Nanobody swaps at the surface of CyaY

The target is the iron-sulfur cluster assembly protein CyaY from Gammaproteobacteria.

Target sequence: MLTVKFDNGSQVIFSRQEPLRQLWLAARSGGFHFDYDEESERWMCDKSEEQLGEMLERIVLEQADIKLEFEGL

Starting nanobody, numbered sequentially along the chain: EVQLVESGGGLVQTGGSLRLSCTASGSISIFTYMGWYRQVPGTQYELVAGIFNDGDTNYEDSVKGRFTISRDNAKNTLYLQMNSLKPEDTGMYYCAGMSEDYPPPSWGQGTQVTVSS

All structures and outcomes here are computed predictions, and none has been checked by experiment.

What does F52D+M98L+E100R do to the starting nanobody, whose F52 in CDR2 lies against target Q11, I13, A26 and A27, while M98 and E100 in CDR3 meet target S15 and M1, respectively? The design is predicted to bind more weakly, so the starting sequence remains the parent. No reliable complex emerges. A charge on the largely nonpolar patch under F52 may be costly, but the three swaps cannot be separated.

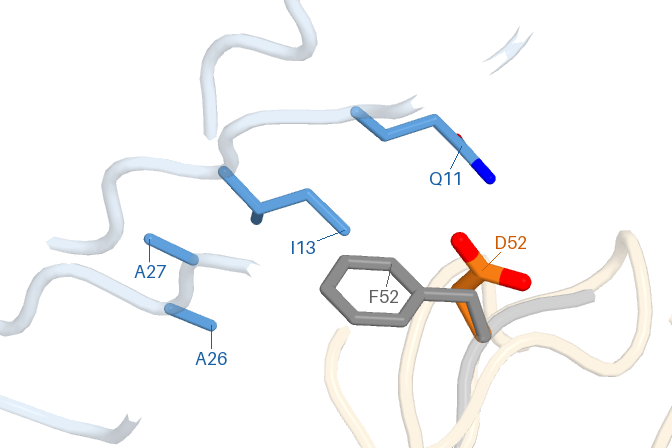
F52D overlaid on the parent's pose, with the old side chain gray, the new one orange and target Q11, I13, A26 and A27 blue. In every panel, a dashed line is a polar contact in that particular model; only those that persist from model to model count as bonds in the text.

How does I30L+T32G+P104D fare, given that T32 in CDR1 touches target M1 and the other two positions make no steady contact? It is predicted to be beneficial and becomes the parent. L30 has no steady partner, G32 grazes target I13, and D104 sits near the like charge of target E18. A new salt bridge between framework E46 and target K47 may contribute, although the swapped residues' own contacts do not explain the gain.

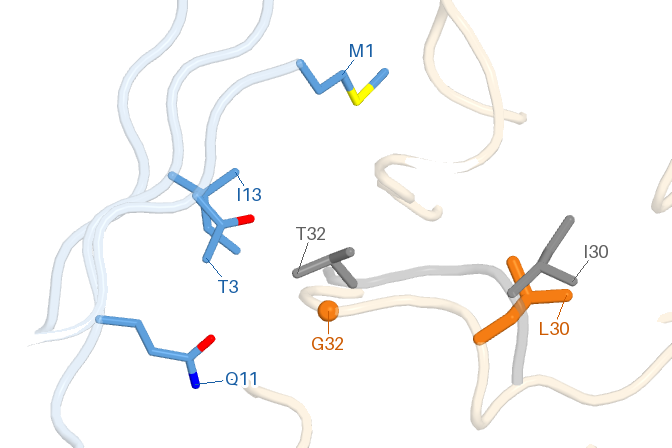
T32G and I30L, shown with target M1, T3, Q11 and I13.

What follows from F52E+M98L+P105M, when F52 covers its usual patch, M98 meets target M1, S15 and W24, and P105 skims target S15, R16 and Q17? The swaps are expected to reduce affinity and are dropped. The nanobody adopts a different pose, with E52 touching target M1 and hydrogen bonding to S15, L98 against target W24 and G31, and M105 against target G30 and G31. Losing the aromatic ring may unsettle the original arrangement.

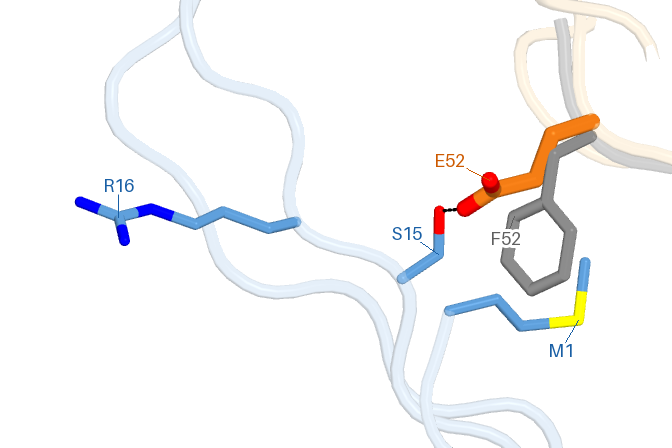
F52E with target M1, S15 and R16, the parent overlaid on the new pose.

What happens with F52L alone, which puts an aliphatic side chain where the ring meets target Q11, I13, A26 and A27? It is predicted to be strongly deleterious, and F52 stays. The design cannot be placed on the target with confidence. Hydrophobicity alone seems insufficient here, probably because leucine lacks the broad, flat face that spans these strand residues.

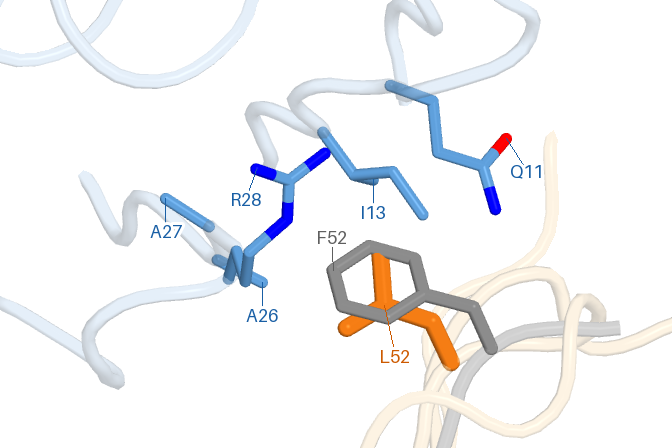
F52L beside target Q11, I13, A26, A27 and R28.

How does I28L+E100D compare with the parent, where I28 has no steady partner and E100 hydrogen bonds to target T3? The pair is predicted to be neutral and is not carried forward. The shorter D100 only brushes target M1, and the salt bridge from binder E46 to target K47 disappears. Neither that bridge nor the hydrogen bond appears essential.

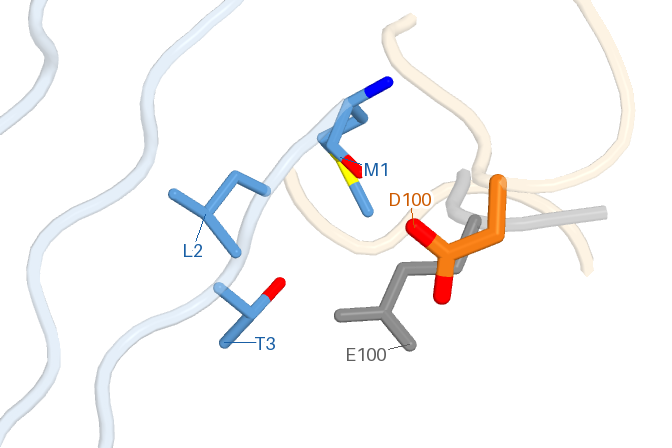
E100D beside target M1, L2 and T3.

What is the effect of F52T+N53D, which replaces both the CDR2 ring over target I13 and A26 and the neighboring asparagine that hydrogen bonds to target Q11? Much weaker binding is predicted, so the parent stands. There is no trustworthy pose to inspect. Threonine probably covers too little of the patch, in keeping with F52L, though N53D may add a cost of its own.

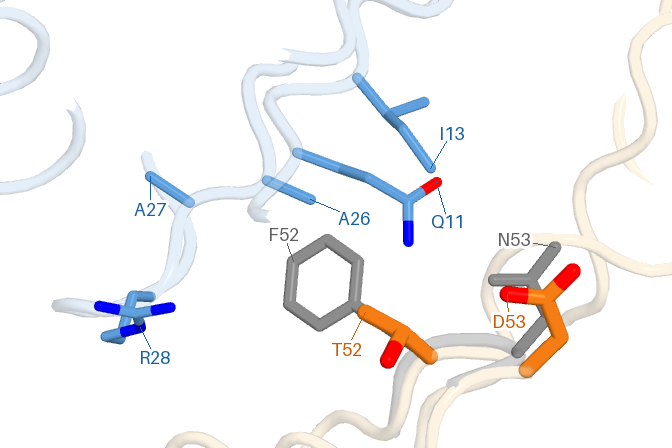
F52T and N53D overlaid on the parent's pose, with target Q11, I13, A26, A27 and R28.

Where does D56L+E100D lead, given that D56 in CDR2 forms a salt bridge with target R28 and E100 bonds to target T3? This design is predicted to be deleterious and is set aside. Its placement is uncertain, so contacts offer no explanation. Because E100D belongs to an earlier neutral pair, suspicion falls on leucine at 56 or on the combination.

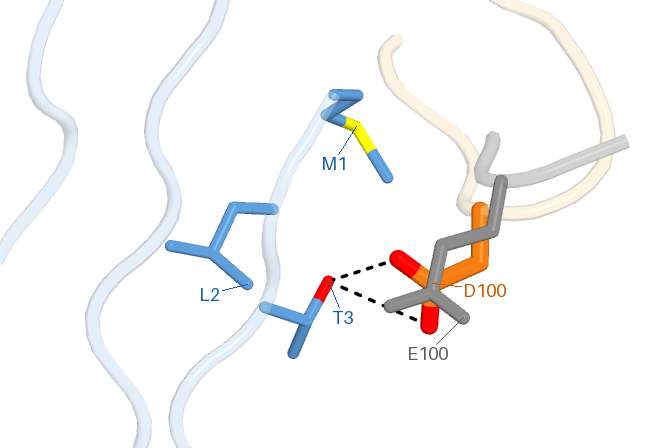
E100D with target M1, L2 and T3.

What comes of G32Q+P105R, where G32 grazes target I13 and P105 lightly meets target S15, R16 and Q17? The design is predicted to bind more tightly and becomes the parent. Q32 rests against target M1, while R105 has no steady partner. Binder M98 gains contact with target I13 and A26, although Y33 loses target I13 and E100 loses its bond to target T3. Better packing around Q32 and M98 is a plausible cause, but neither swap can take sole credit.

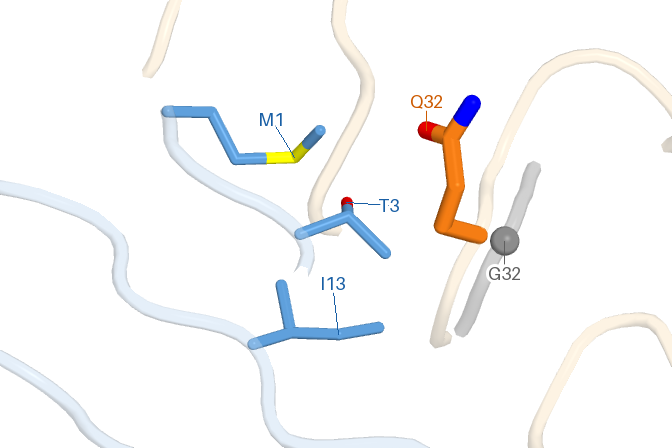
G32Q beside target M1, T3 and I13.

What does D56M do by exchanging the salt-bridge partner of target R28 for an uncharged side chain? Affinity is expected to stay about the same, and D56 is retained. M56 lies against that arginine instead. Packing by a long, flexible side chain may make up for the charge pair, or the pair may simply be worth little.

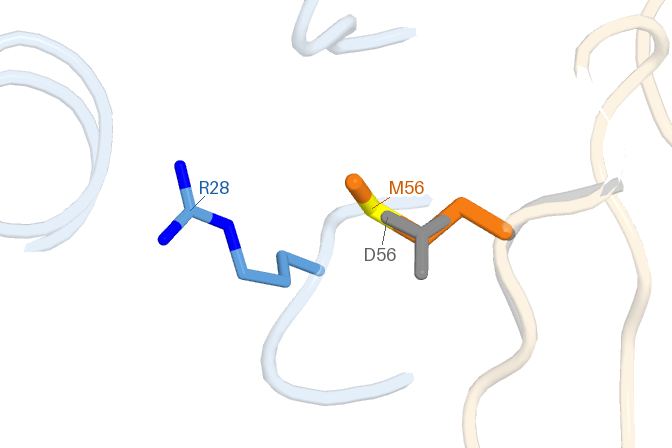
D56M beside target R28.

How does D54H+N58I turn out, when D54 only skims target G9 and Q11, and N58 hydrogen bonds to the backbone of target A27 and G30? The pair is expected to reduce affinity sharply and is discarded. No dependable complex is modelled. An isoleucine side chain cannot form the amide's hydrogen bonds, which is a likely cost, though the histidine may share the blame.

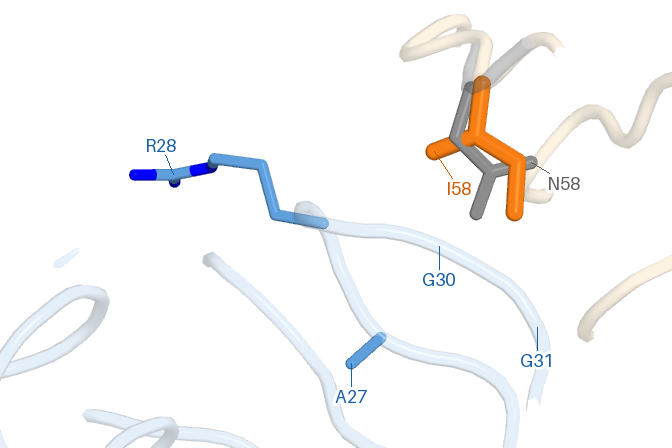
N58I with target A27, R28, G30 and G31.

What about D54T alone, at that light contact with target G9 and Q11? The swap is predicted to be neutral, leaving the parent unchanged. T54 touches the same residues just as lightly. A salt bridge appears between binder E60 and target K47 as the one between binder D56 and target R28 is lost, and the two changes may offset each other.

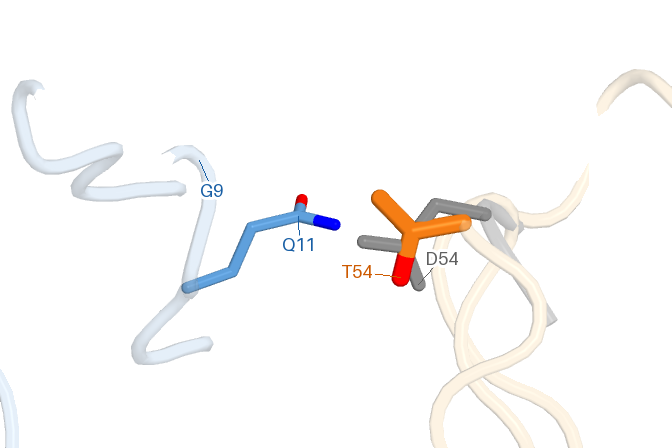
D54T beside target G9 and Q11.

And how does D54H behave on its own, bringing a ring to where aspartate grazes target G9 and Q11? It is predicted to bind more weakly and is not kept. H54 lies against target Q11 and hydrogen bonds to it, and binder R105 reaches target P19, while binder D56 loses its bridge to target R28. Neutral designs also lose that bridge, so the contacts do not readily explain the decline.

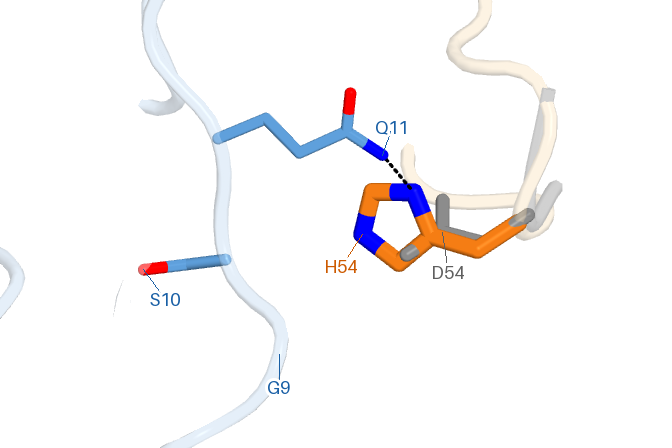
D54H beside target G9, S10 and Q11.

What results from Q32L+D56Q+M98S, with Q32 on target M1, D56 paired with target R28, and M98 among target I13, S15, W24 and A26? The combination is predicted to be highly deleterious, and the parent is retained. The model finds no convincing pose. Serine is probably too small and polar to fill the methionine's place, but that swap is not tested alone.

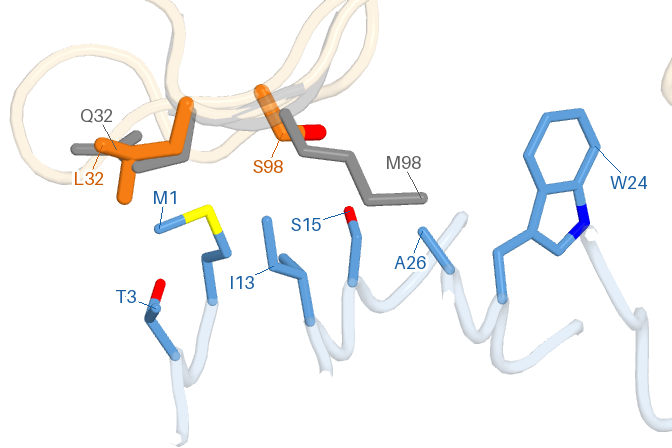
M98S and Q32L overlaid on the parent's pose, with target M1, I13, S15, W24 and A26.

What does D104P do, returning the starting proline to a CDR3 position where aspartate now touches target R16? It is expected to enhance affinity greatly, and this design becomes the parent. P104 rests against target Q17. Proline may stiffen the loop, and it removes a negative charge seen earlier near target E18. This suggests that I30L+T32G+P104D comes out ahead in spite of its aspartate.

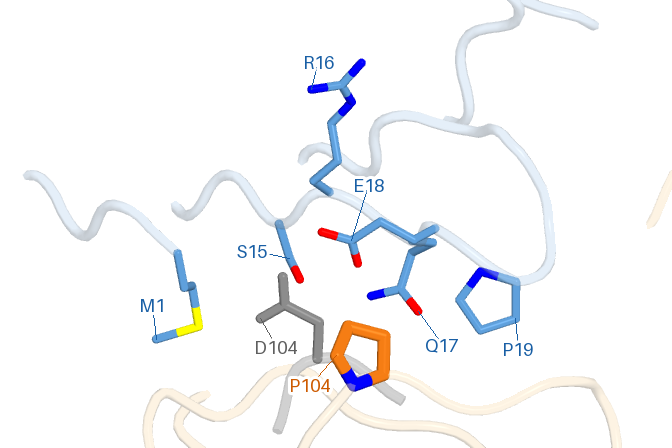
D104P with target R16, Q17, E18 and P19.

How does N53T+D56V affect this parent, in which N53 hydrogen bonds to target Q11 and D56 only brushes target R28? Weaker binding is predicted, so neither swap is adopted. Neither T53 nor V56 holds a steady contact. The lost bond to target Q11 is a reasonable explanation, though a branched nonpolar residue at 56 may also matter.

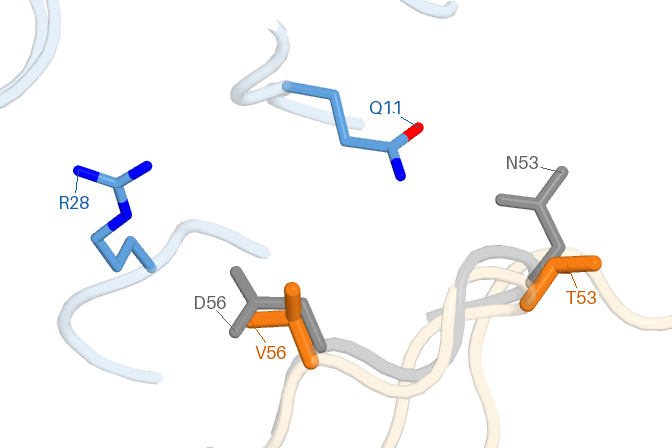
N53T and D56V with target Q11 and R28.

What is the outcome of Y33L+D56T+P104I, where Y33 in CDR1 lies on target A26, D56 grazes target R28 and P104 meets target Q17? The design is predicted to bind far more weakly and is dropped. Its position on the target is unresolved. Losing the tyrosine's flat ring or the proline's rigidity could each contribute, but the effects are entangled.

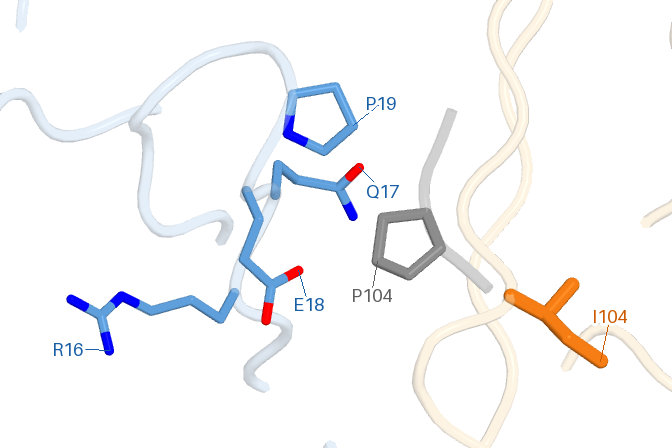
P104I overlaid on the parent's pose, with target R16, Q17, E18 and P19.

What happens when A96Y enlarges the small CDR3 residue that touches target W24? The swap is predicted to be strongly deleterious, so alanine stays. Y96 hydrogen bonds to target S15 and Q17 and lies against Q17 and W24, and binder Y45 gains target L20. However, binder P104 loses target Q17 and binder W107 loses target L20. The bulky ring seems to disrupt neighboring packing that is worth more than its new bonds.

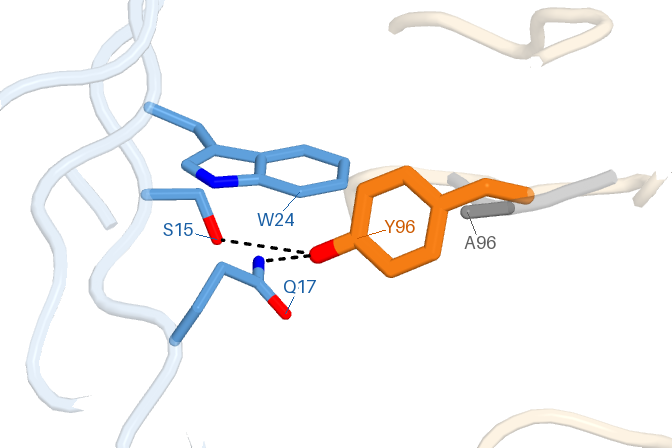
A96Y beside target S15, Q17 and W24.

How does Y33R+N58A+E100M fare, given that Y33 touches target A26, N58 bonds to the backbone of target A27 and rests on G30, and E100 meets target M1? It is expected to reduce affinity markedly, and the parent stands. No reliable pose is available. Placing a charge by the nonpolar target A26 and deleting the amide at 58 are both plausible causes, with neither isolated.

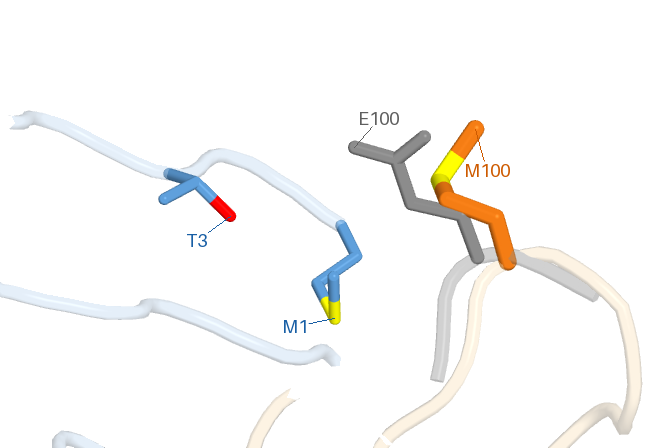
E100M overlaid on the parent's pose, with target M1 and T3.

The best design overall is the parent produced by D104P. It differs from the start by I30L+T32Q+P105R, has a confidently modelled interface, and is predicted to bind much more tightly.

Final sequence: EVQLVESGGGLVQTGGSLRLSCTASGSISLFQYMGWYRQVPGTQYELVAGIFNDGDTNYEDSVKGRFTISRDNAKNTLYLQMNSLKPEDTGMYYCAGMSEDYPPRSWGQGTQVTVSS

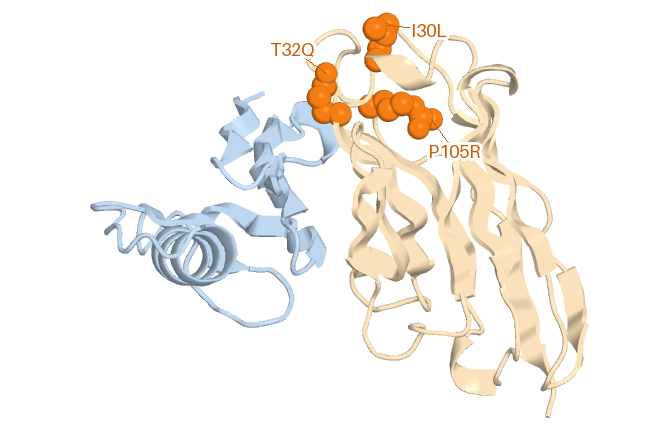
The whole final complex, with the target pale blue, the binder pale orange and the side chains that differ from the start as orange spheres.

The predictions favor a binder that covers the target's exposed strands with well-fitted nonpolar side chains. The clearest case is binder F52, over target Q11, I13, A26 and A27, where even leucine fares badly. A small residue at binder 96 suits target W24, which framework Y37 and W107 also touch, and proline at binder 104 suits target Q17. Evidence from combined swaps supports an aromatic Y33, a long hydrophobic M98, and the amides of N53 and N58, which bond to target Q11 and the A27 backbone, respectively. Binder Q32, against target M1, is favored together with R105.

Binder positions 54, 56 and 100 accept some changes (threonine, methionine and aspartate, respectively), and individual salt bridges appear dispensable. The predictions argue against replacing F52, crowding position 96, or putting histidine at 54 or aspartate at 104. They favor preserving the fit of the existing interface over adding hydrogen bonds that disturb it.